Minibinder design against a Methanosphaera endonuclease

The target was an endonuclease from an unclassified Methanosphaera.

Target sequence: MEEKAMVDKGNYCIVIEVKEDCDIRIGARGIVHFTSGYYVYVGSALNSLSKRIERHLSDSKRKHWHADYLLLNKNTQIMEVIYTYCTKKIECSIACEILKSSDDYIELFGCSDCNCISHLYYFREYCDAIKSSIASYEKNSYKAYTYLSPHTYGRNSQTHQESME

Starting binder sequence: MTKEEIIELLKSREQEDYRKARERAGEVPLEDLKEFLKKLEEKEEEKTDLYKYLEPIIFLVEREKKNQ

The two are predicted to dock like this:
Amino acid sequence: MEEKAMVDKGNYCIVIEVKEDCDIRIGARGIVHFTSGYYVYVGSALNSLSKRIERHLSDSKRKHWHADYLLLNKNTQIMEVIYTYCTKKIECSIACEILKSSDDYIELFGCSDCNCISHLYYFREYCDAIKSSIASYEKNSYKAYTYLSPHTYGRNSQTHQESME
Amino acid sequence: MTKEEIIELLKSREQEDYRKARERAGEVPLEDLKEFLKKLEEKEEEKTDLYKYLEPIIFLVEREKKNQ
Repeated sequence: MEEKAMVDKGNYCIVIEVKEDCDIRIGARGIVHFTSGYYVYVGSALNSLSKRIERHLSDSKRKHWHADYLLLNKNTQIMEVIYTYCTKKIECSIACEILKSSDDYIELFGCSDCNCISHLYYFREYCDAIKSSIASYEKNSYKAYTYLSPHTYGRNSQTHQESME
Repeated sequence: MTKEEIIELLKSREQEDYRKARERAGEVPLEDLKEFLKKLEEKEEEKTDLYKYLEPIIFLVEREKKNQ
């Protein structure tokens, strides 16, 4: 079977741990309280999915989106990124599925340009956050990928630090 | 990487250690990780951070191996 180029566009769920209860300034929204536990942030990138995911994983970026304020806070860490390739923005459909299994949500987080109730959902259990994110894509008939997997498409397996000879 | 090294990384609450464990857990026989998880259950340690991190990692590694 011949290798086929995948379109670098799609949708993603970032699974985030908040280590302790805290208050974080989220841009112009102001101070938001976060209960310790796990959060799923739903987003999309129709220009470059891989670059968008890498930007979220980076700690060297300007604060532009609501998610940036959360992800750059030292009390948080990214546990996994679950994503799919898709030329459509399906964020609201994915968020709807995640809402059904979530324990709570942060009202209107990341929703400046849509009618979703939120793009940030709370889970008490990490395993539930992972399973909900995967199921949200699969119930919408998309394949769910995990970005931190060592078996992510062969080229990604060579992104370990370049060796010094 | 050994099972013991994975477990020690997961006992850390540092992001770098978690990511290393997540990325390299597939190097350990899946059965060994499942056996350890079962031992935690037998000790009623399902509420520990170690269990909560290990369970989903086992789920993800198993899923990844089926998709190879």

All structures and effects on binding described here came from computation, not from laboratory measurement.

1. Glu55 to Gln, Glu64 to Leu and Gln68 to Ser together likely made a far looser binder than the starting design, which remained the running best. In the binder's helix 4, Gln55 still rested against target Cys127, but Leu64 could not form the hydrogen bond that Glu64 had made to target Thr146. Terminal residue 68 had little contact to lose. No single mutation could be blamed.

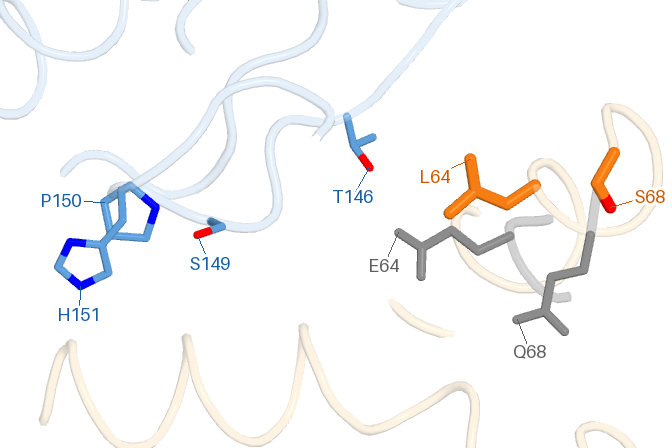
Glu64 to Leu and Gln68 to Ser near target Thr146, Ser149 and His151, with old side chains gray, new ones orange and target residues blue. Each close-up shows one of several predicted models, with close polar atoms joined by dashes; only those that persist from model to model count as bonds in the text.

2. Arg19 to Tyr, in helix 2, was predicted to benefit binding and joined the running best. The arginine had only grazed target Leu57 and Ile78, whereas the tyrosine hydrogen-bonded to the backbone of Ile78 and lay against target Pro150. A rigid ring with a polar tip probably suited this largely nonpolar patch better than a flexible, charged chain.

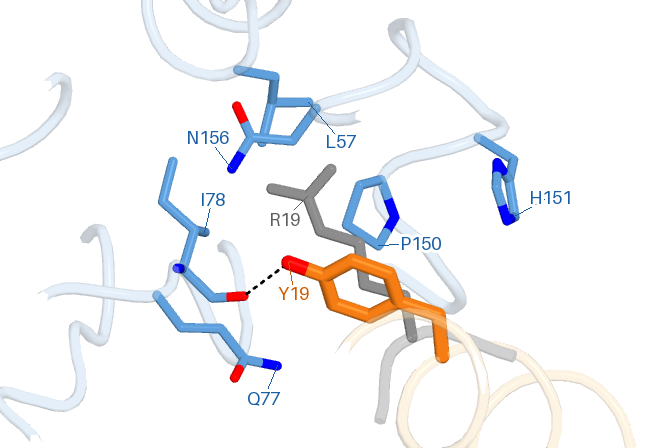
Arg19 to Tyr, with target Leu57, Ile78 and Pro150.

3. Gln15 to His, also in helix 2, reduced predicted binding and was dropped. The histidine kept the contact with target Gln77, touched target Lys19 and hydrogen-bonded to target Glu17, while binder Glu23 lost contact with target His151. These contacts did not readily explain the decline.

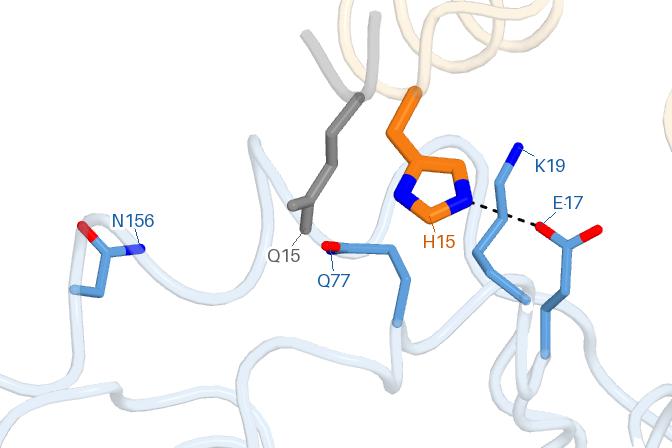
Gln15 to His, with target Glu17, Lys19 and Gln77.

4. The variant with Gln15 to Tyr, Glu23 to Asn and Pro56 to Tyr had far lower predicted affinity than the running best and was discarded. Both tyrosines found hydrogen bonds, Tyr15 to target Glu17 and Tyr56 to target Glu80, but Asn23 lost the bond to target His151. Binder Leu60 and Glu64 also lost contacts with target Ile130 and Thr146, respectively, so the added bulk may have unseated helix 4.

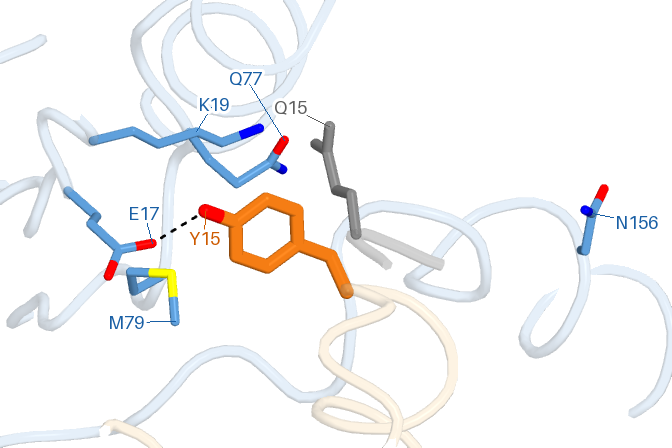
Gln15 to Tyr, with target Glu17, Lys19, Gln77 and Met79.

5. The predicted affinity of the Glu16 to Gln variant came out about even with the running best, which stood. This helix 2 glutamate had only brushed target His151 and the glutamine made no lasting contact, so the charge seemed to matter little.

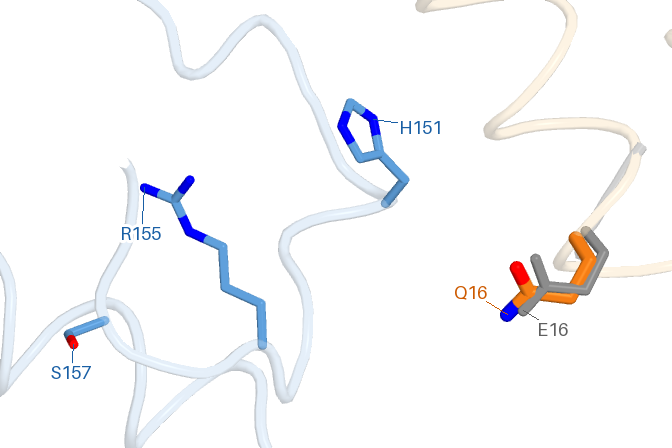
Glu16 to Gln, with target His151, Arg155 and Ser157.

6. Phe59 to Gln, Arg63 to Lys and Glu64 to Lys likely made the binder far looser and were rejected. The variant could not be placed reliably on the target. Phe59 had covered target Ile130, Lys131 and Ile134, Arg63 had formed a salt bridge with target Glu138, and Glu64 had bonded to target Thr146. Losing the aromatic cover was one plausible cause, though it was not tested alone.

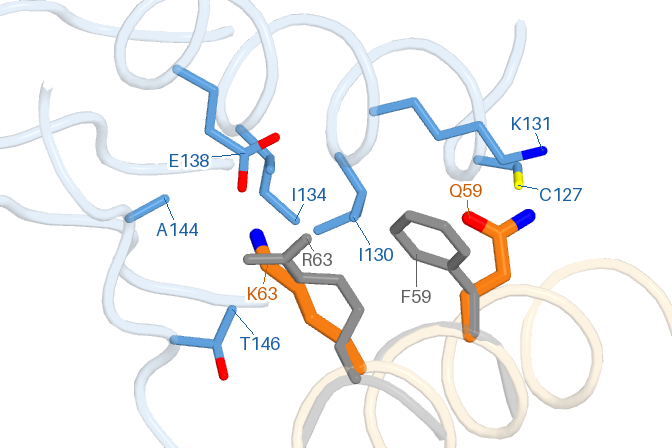
Phe59 to Gln and Arg63 to Lys, overlaid on the earlier pose, with target Ile130, Lys131, Ile134 and Glu138.

7. Tyr53 to Ala, Pro56 to Glu and Glu64 to Trp were computed to be highly detrimental to binding and were not kept. No dependable binding arrangement emerged. Alanine removed a helix 4 ring that had bonded to target Glu17 and rested on target Met79 and Tyr126. Glu56 put a charge where proline had met target Tyr126 and Cys127, and Trp64 replaced the partner of target Thr146. Any of these could have contributed.

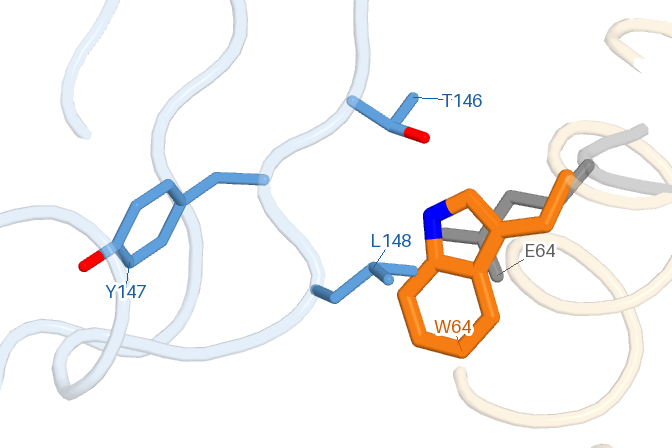
Glu64 to Trp, overlaid on the earlier pose, with target Thr146, Tyr147 and Leu148.

8. Glu16 to Lys, Tyr19 to Ile and Leu60 to Phe sharply reduced predicted binding and were dropped. Lys16 stayed clear of the target, and Ile19 touched target Leu148 but gave up the bond to the target's Ile78 backbone. Phe60, in helix 4, added target Thr146 to the leucine's contacts with Glu80 and Ile130. The binder shifted, and its Tyr18 and Tyr53 both came away from target Tyr126, perhaps because the new ring was too large.

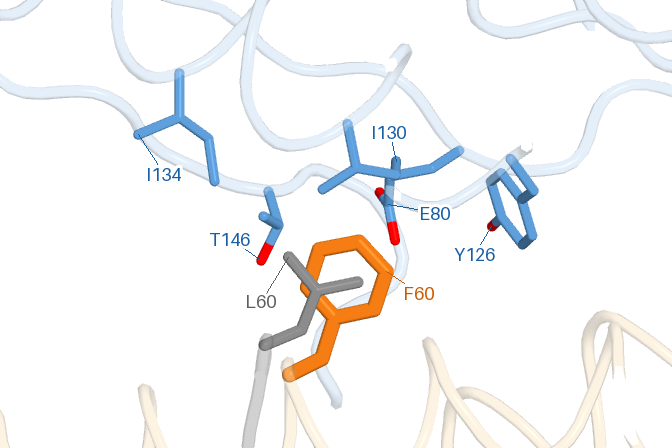
Leu60 to Phe, with target Glu80, Tyr126, Ile130 and Thr146.

9. The Pro56 to Ala variant had higher predicted affinity and became the running best. Alanine touched the same target residues, Tyr126 and Cys127, but the binder shifted. Its Arg13 gained a salt bridge to target Glu17 and its Lys52 reached target Tyr38, although its Glu64 lost the bond to target Thr146. Proline lacks a backbone NH, so replacing it may have let helix 4 settle better.

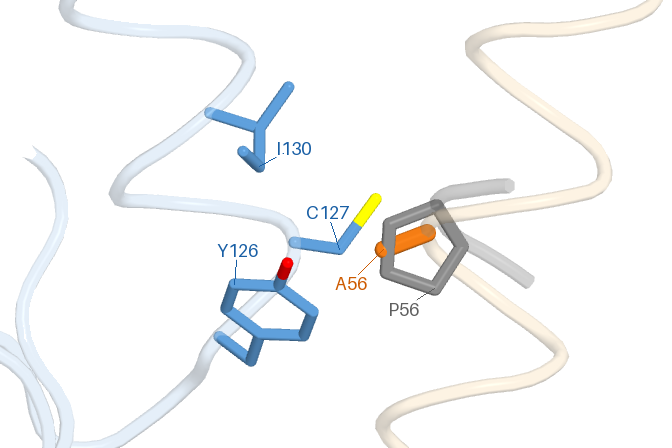
Pro56 to Ala, with target Tyr126, Cys127 and Ile130.

10. With Tyr18 to Phe, in helix 2, modelled affinity came out level with the running best, and tyrosine was retained. The ring still lay against target Met79 and Tyr126 but lost its hydrogen bonds to target Glu80 and Tyr126. The hydroxyl therefore appeared dispensable.

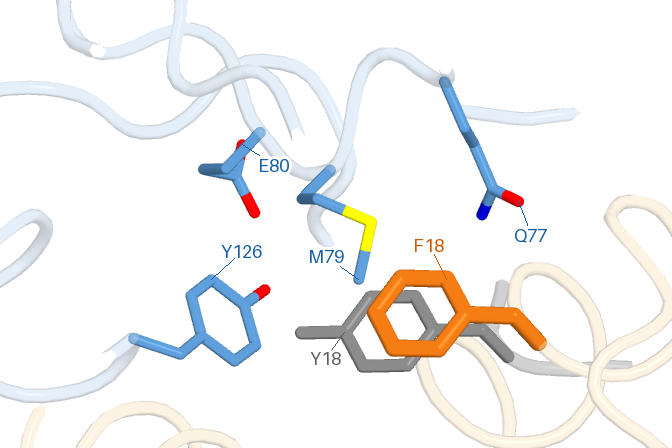
Tyr18 to Phe, with target Met79, Glu80 and Tyr126.

11. Gln15 to His, now alongside Ala56, likely made the binder neither tighter nor looser and was not adopted. Histidine stayed against target Gln77 but lost glutamine's bond to the target's Ile78 backbone. Binder Glu64 regained target Thr146, while binder Arg13 lost its salt bridge to target Glu17. The contrast with trial 3 suggested that the effect depended on how the binder sat.

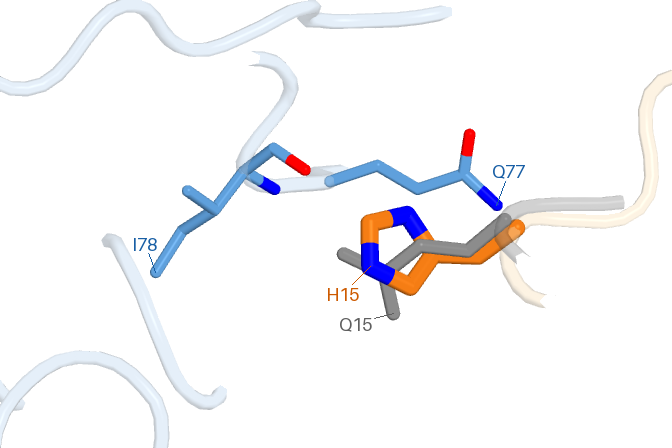
Gln15 to His, with target Gln77 and Ile78.

12. Ala56 to Gly was predicted to be roughly neutral for binding, and alanine stayed. Glycine only skimmed target Tyr126, Cys127 and Ile130, and binder Tyr53 lost contact with Tyr126. This suggested that the gain in trial 9 owed more to removing proline than to alanine's methyl group.

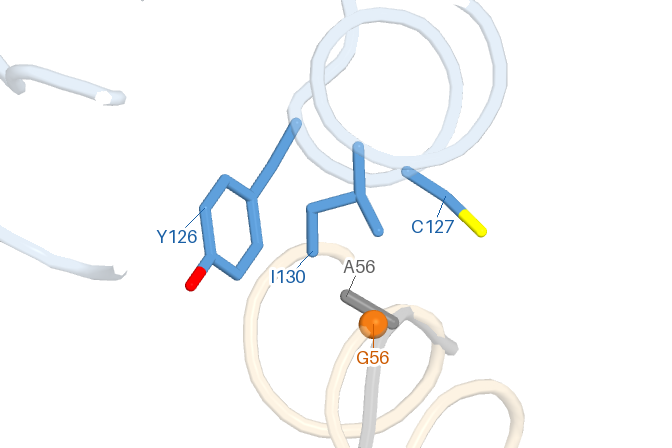
Ala56 to Gly, with target Tyr126, Cys127 and Ile130.

13. Glu23 to Tyr, in helix 2, did not appreciably alter predicted binding and was not kept. The glutamate no longer had a persistent partner, while tyrosine reached target Tyr153 and hydrogen-bonded to target Gln161. Both lie near the target's C-terminus, which may be too mobile to reward extra contacts.

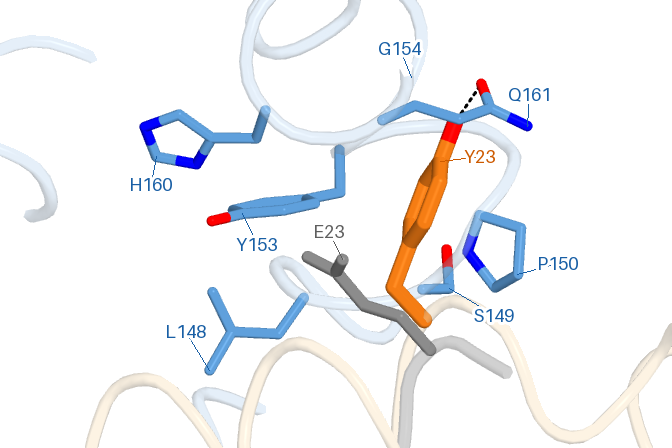
Glu23 to Tyr, with target Tyr153 and Gln161.

14. The variant with Gln15 to Asn, Glu23 to Arg and Leu60 to Ile had higher predicted affinity, and all three entered the running best. The shorter Asn15 hydrogen-bonded to target Asp59 and Gln77, in place of the Ile78 backbone. Arg23 lay against target Leu148, and Ile60 added target Thr146 to its contacts with Glu80 and Ile130. Binder Ser12 and Tyr18 also engaged target Gln77, although Tyr18 left target Tyr126 and binder Tyr19 lost its Ile78 bond. The gain could not be assigned to one mutation.

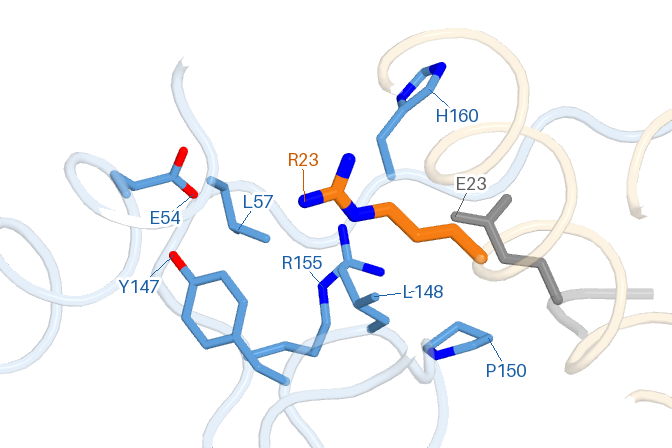
Glu23 to Arg, with target Leu57, Leu148 and Pro150.

15. With Arg23 to Trp, Gly26 to Leu and Ile60 to Thr, predicted affinity came out far behind the running best, which stood. The binder's position became uncertain. The bulkier helix 2 residues may have crowded the target loop at Leu148 to His151, which Gly26 had only just reached. Thr60 also brought a polar group to the site facing target Ile130.

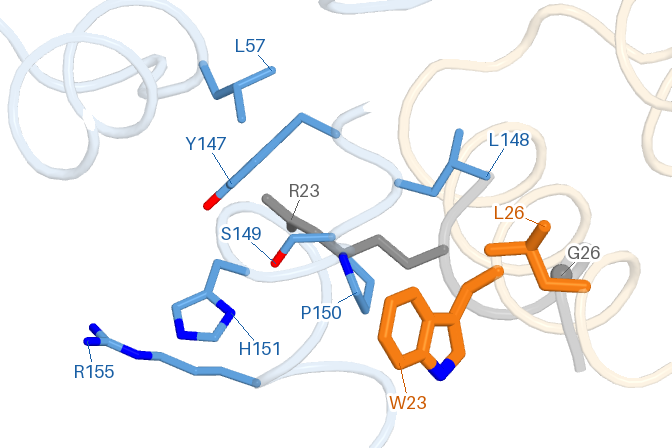
Arg23 to Trp and Gly26 to Leu, with target Leu148, Pro150 and His151.

16. Met1 to Phe, Tyr53 to Phe and Glu64 to Asp likely made a much looser binder and were discarded. Residue 1 stayed off the target. Phe53 kept target Tyr126 but lost Met79 and the hydrogen bond to Glu17. The shorter Asp64 still touched target His151 but lost glutamate's bond to Ser149. The binder shifted, possibly because these polar links had helped to position it.

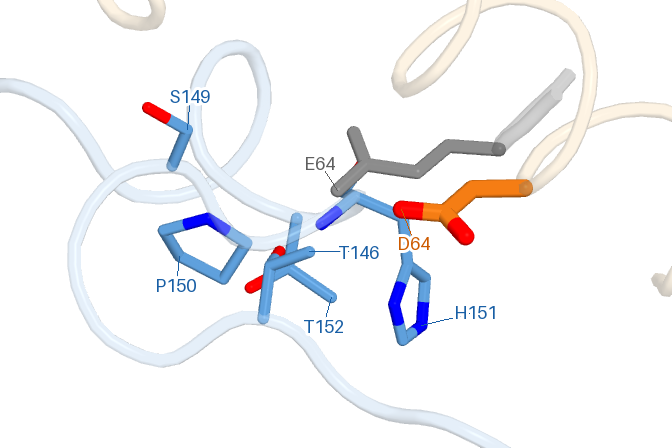
Glu64 to Asp, with target Thr146, Ser149 and His151.

17. Arg23 to Ile, Glu27 to Gln and Phe59 to Asp were predicted to be strongly detrimental and were dropped. No reliable complex was obtained. Arg23 and Glu27 had rested against target Leu148 and Pro150, and Phe59 against target Ile130 and Lys131. As in trial 6, a polar residue at 59 probably suited that surface poorly, though its effect was not isolated.

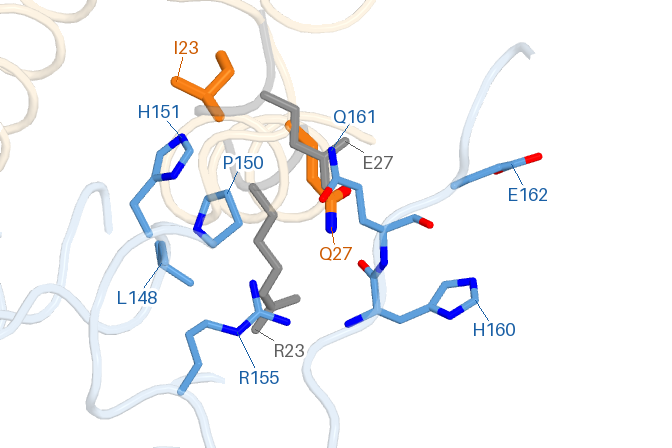
Arg23 to Ile and Glu27 to Gln, overlaid on the earlier pose, with target Leu148, Pro150 and His151.

18. Ile60 to Val left predicted binding essentially unchanged, and isoleucine was retained. The smaller valine kept target Thr146 but lost Glu80 and Ile130, while binder Arg22 gained a hydrogen bond to the target's Leu148 backbone. The site seemed to tolerate a slightly smaller aliphatic side chain.

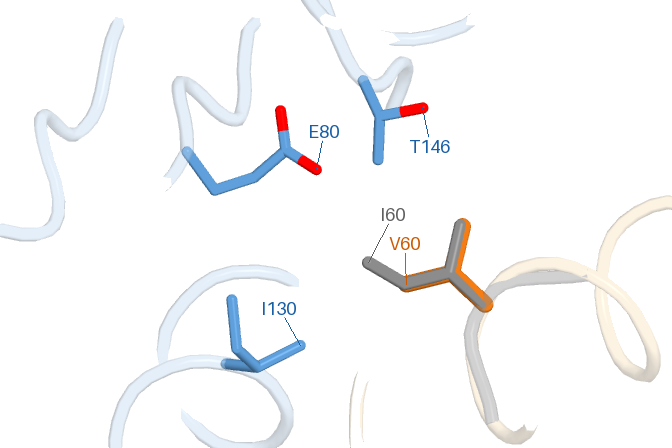
Ile60 to Val, with target Glu80, Ile130 and Thr146.

19. The variant with Arg22 to Asp, Lys52 to Val and Arg63 to Ser had far lower predicted affinity and was rejected. It could not be positioned with confidence. Lys52 had made only glancing contacts, but Arg22 and Arg63 had formed salt bridges with target Glu80 and Glu138. Losing both, with Asp22 potentially repelling Glu80, was the likeliest explanation.

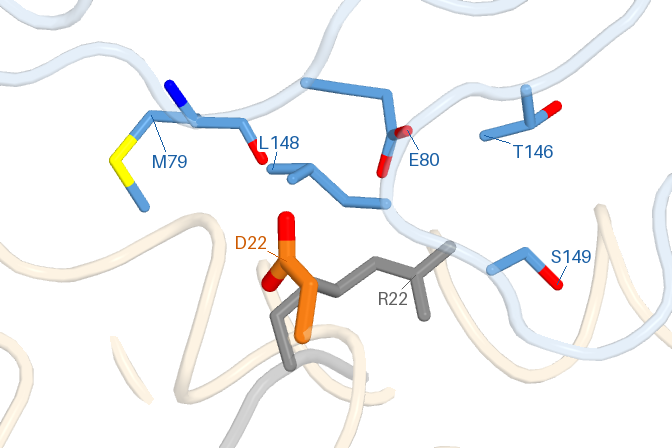
Arg22 to Asp, overlaid on the earlier pose, with target Met79, Glu80 and Leu148.

The overall best design came from trial 14 and carried Gln15 to Asn, Arg19 to Tyr, Glu23 to Arg, Pro56 to Ala and Leu60 to Ile. It was predicted to bind far better than the starting design, with a confidently modelled interface.

Final binder sequence: MTKEEIIELLKSRENEDYYKARRRAGEVPLEDLKEFLKKLEEKEEEKTDLYKYLEAIIFIVEREKKNQ

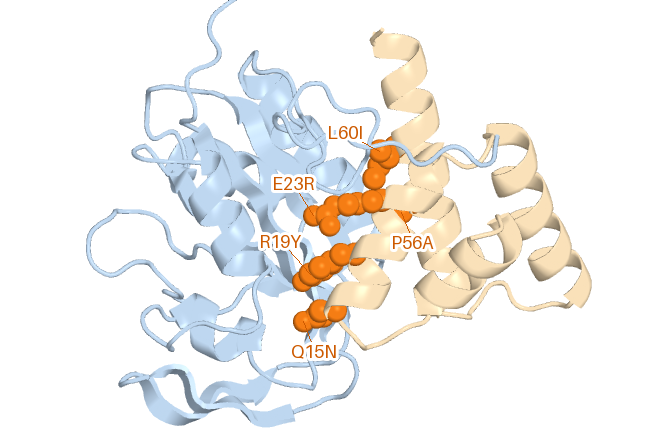
The final complex, with the target pale blue, the binder pale orange and side chains that differ from the start as orange spheres.

The predictions favored an interface carried by binder helices 2 and 4. Single mutations supported tyrosine at 19, beside target Leu57 and Ile78, and alanine or glycine at 56, facing target Tyr126. Either tyrosine or phenylalanine served at 18, against target Met79, and either isoleucine or valine at 60, near target Thr146.

Combined mutations gave less direct support for Asn15 at target Asp59 and Gln77, Arg23 at target Leu148, Tyr53 at target Glu17 and Met79, and Phe59 over target Ile130. They also favored keeping Arg22 and Arg63 opposite target Glu80 and Glu138, and Glu64 beside the target's Thr146 to His151 loop. The predictions argued against proline at 56 and, more tentatively, against large rings at 15, 56 or 60, polar residues at 59, and removing the salt-bridging arginines.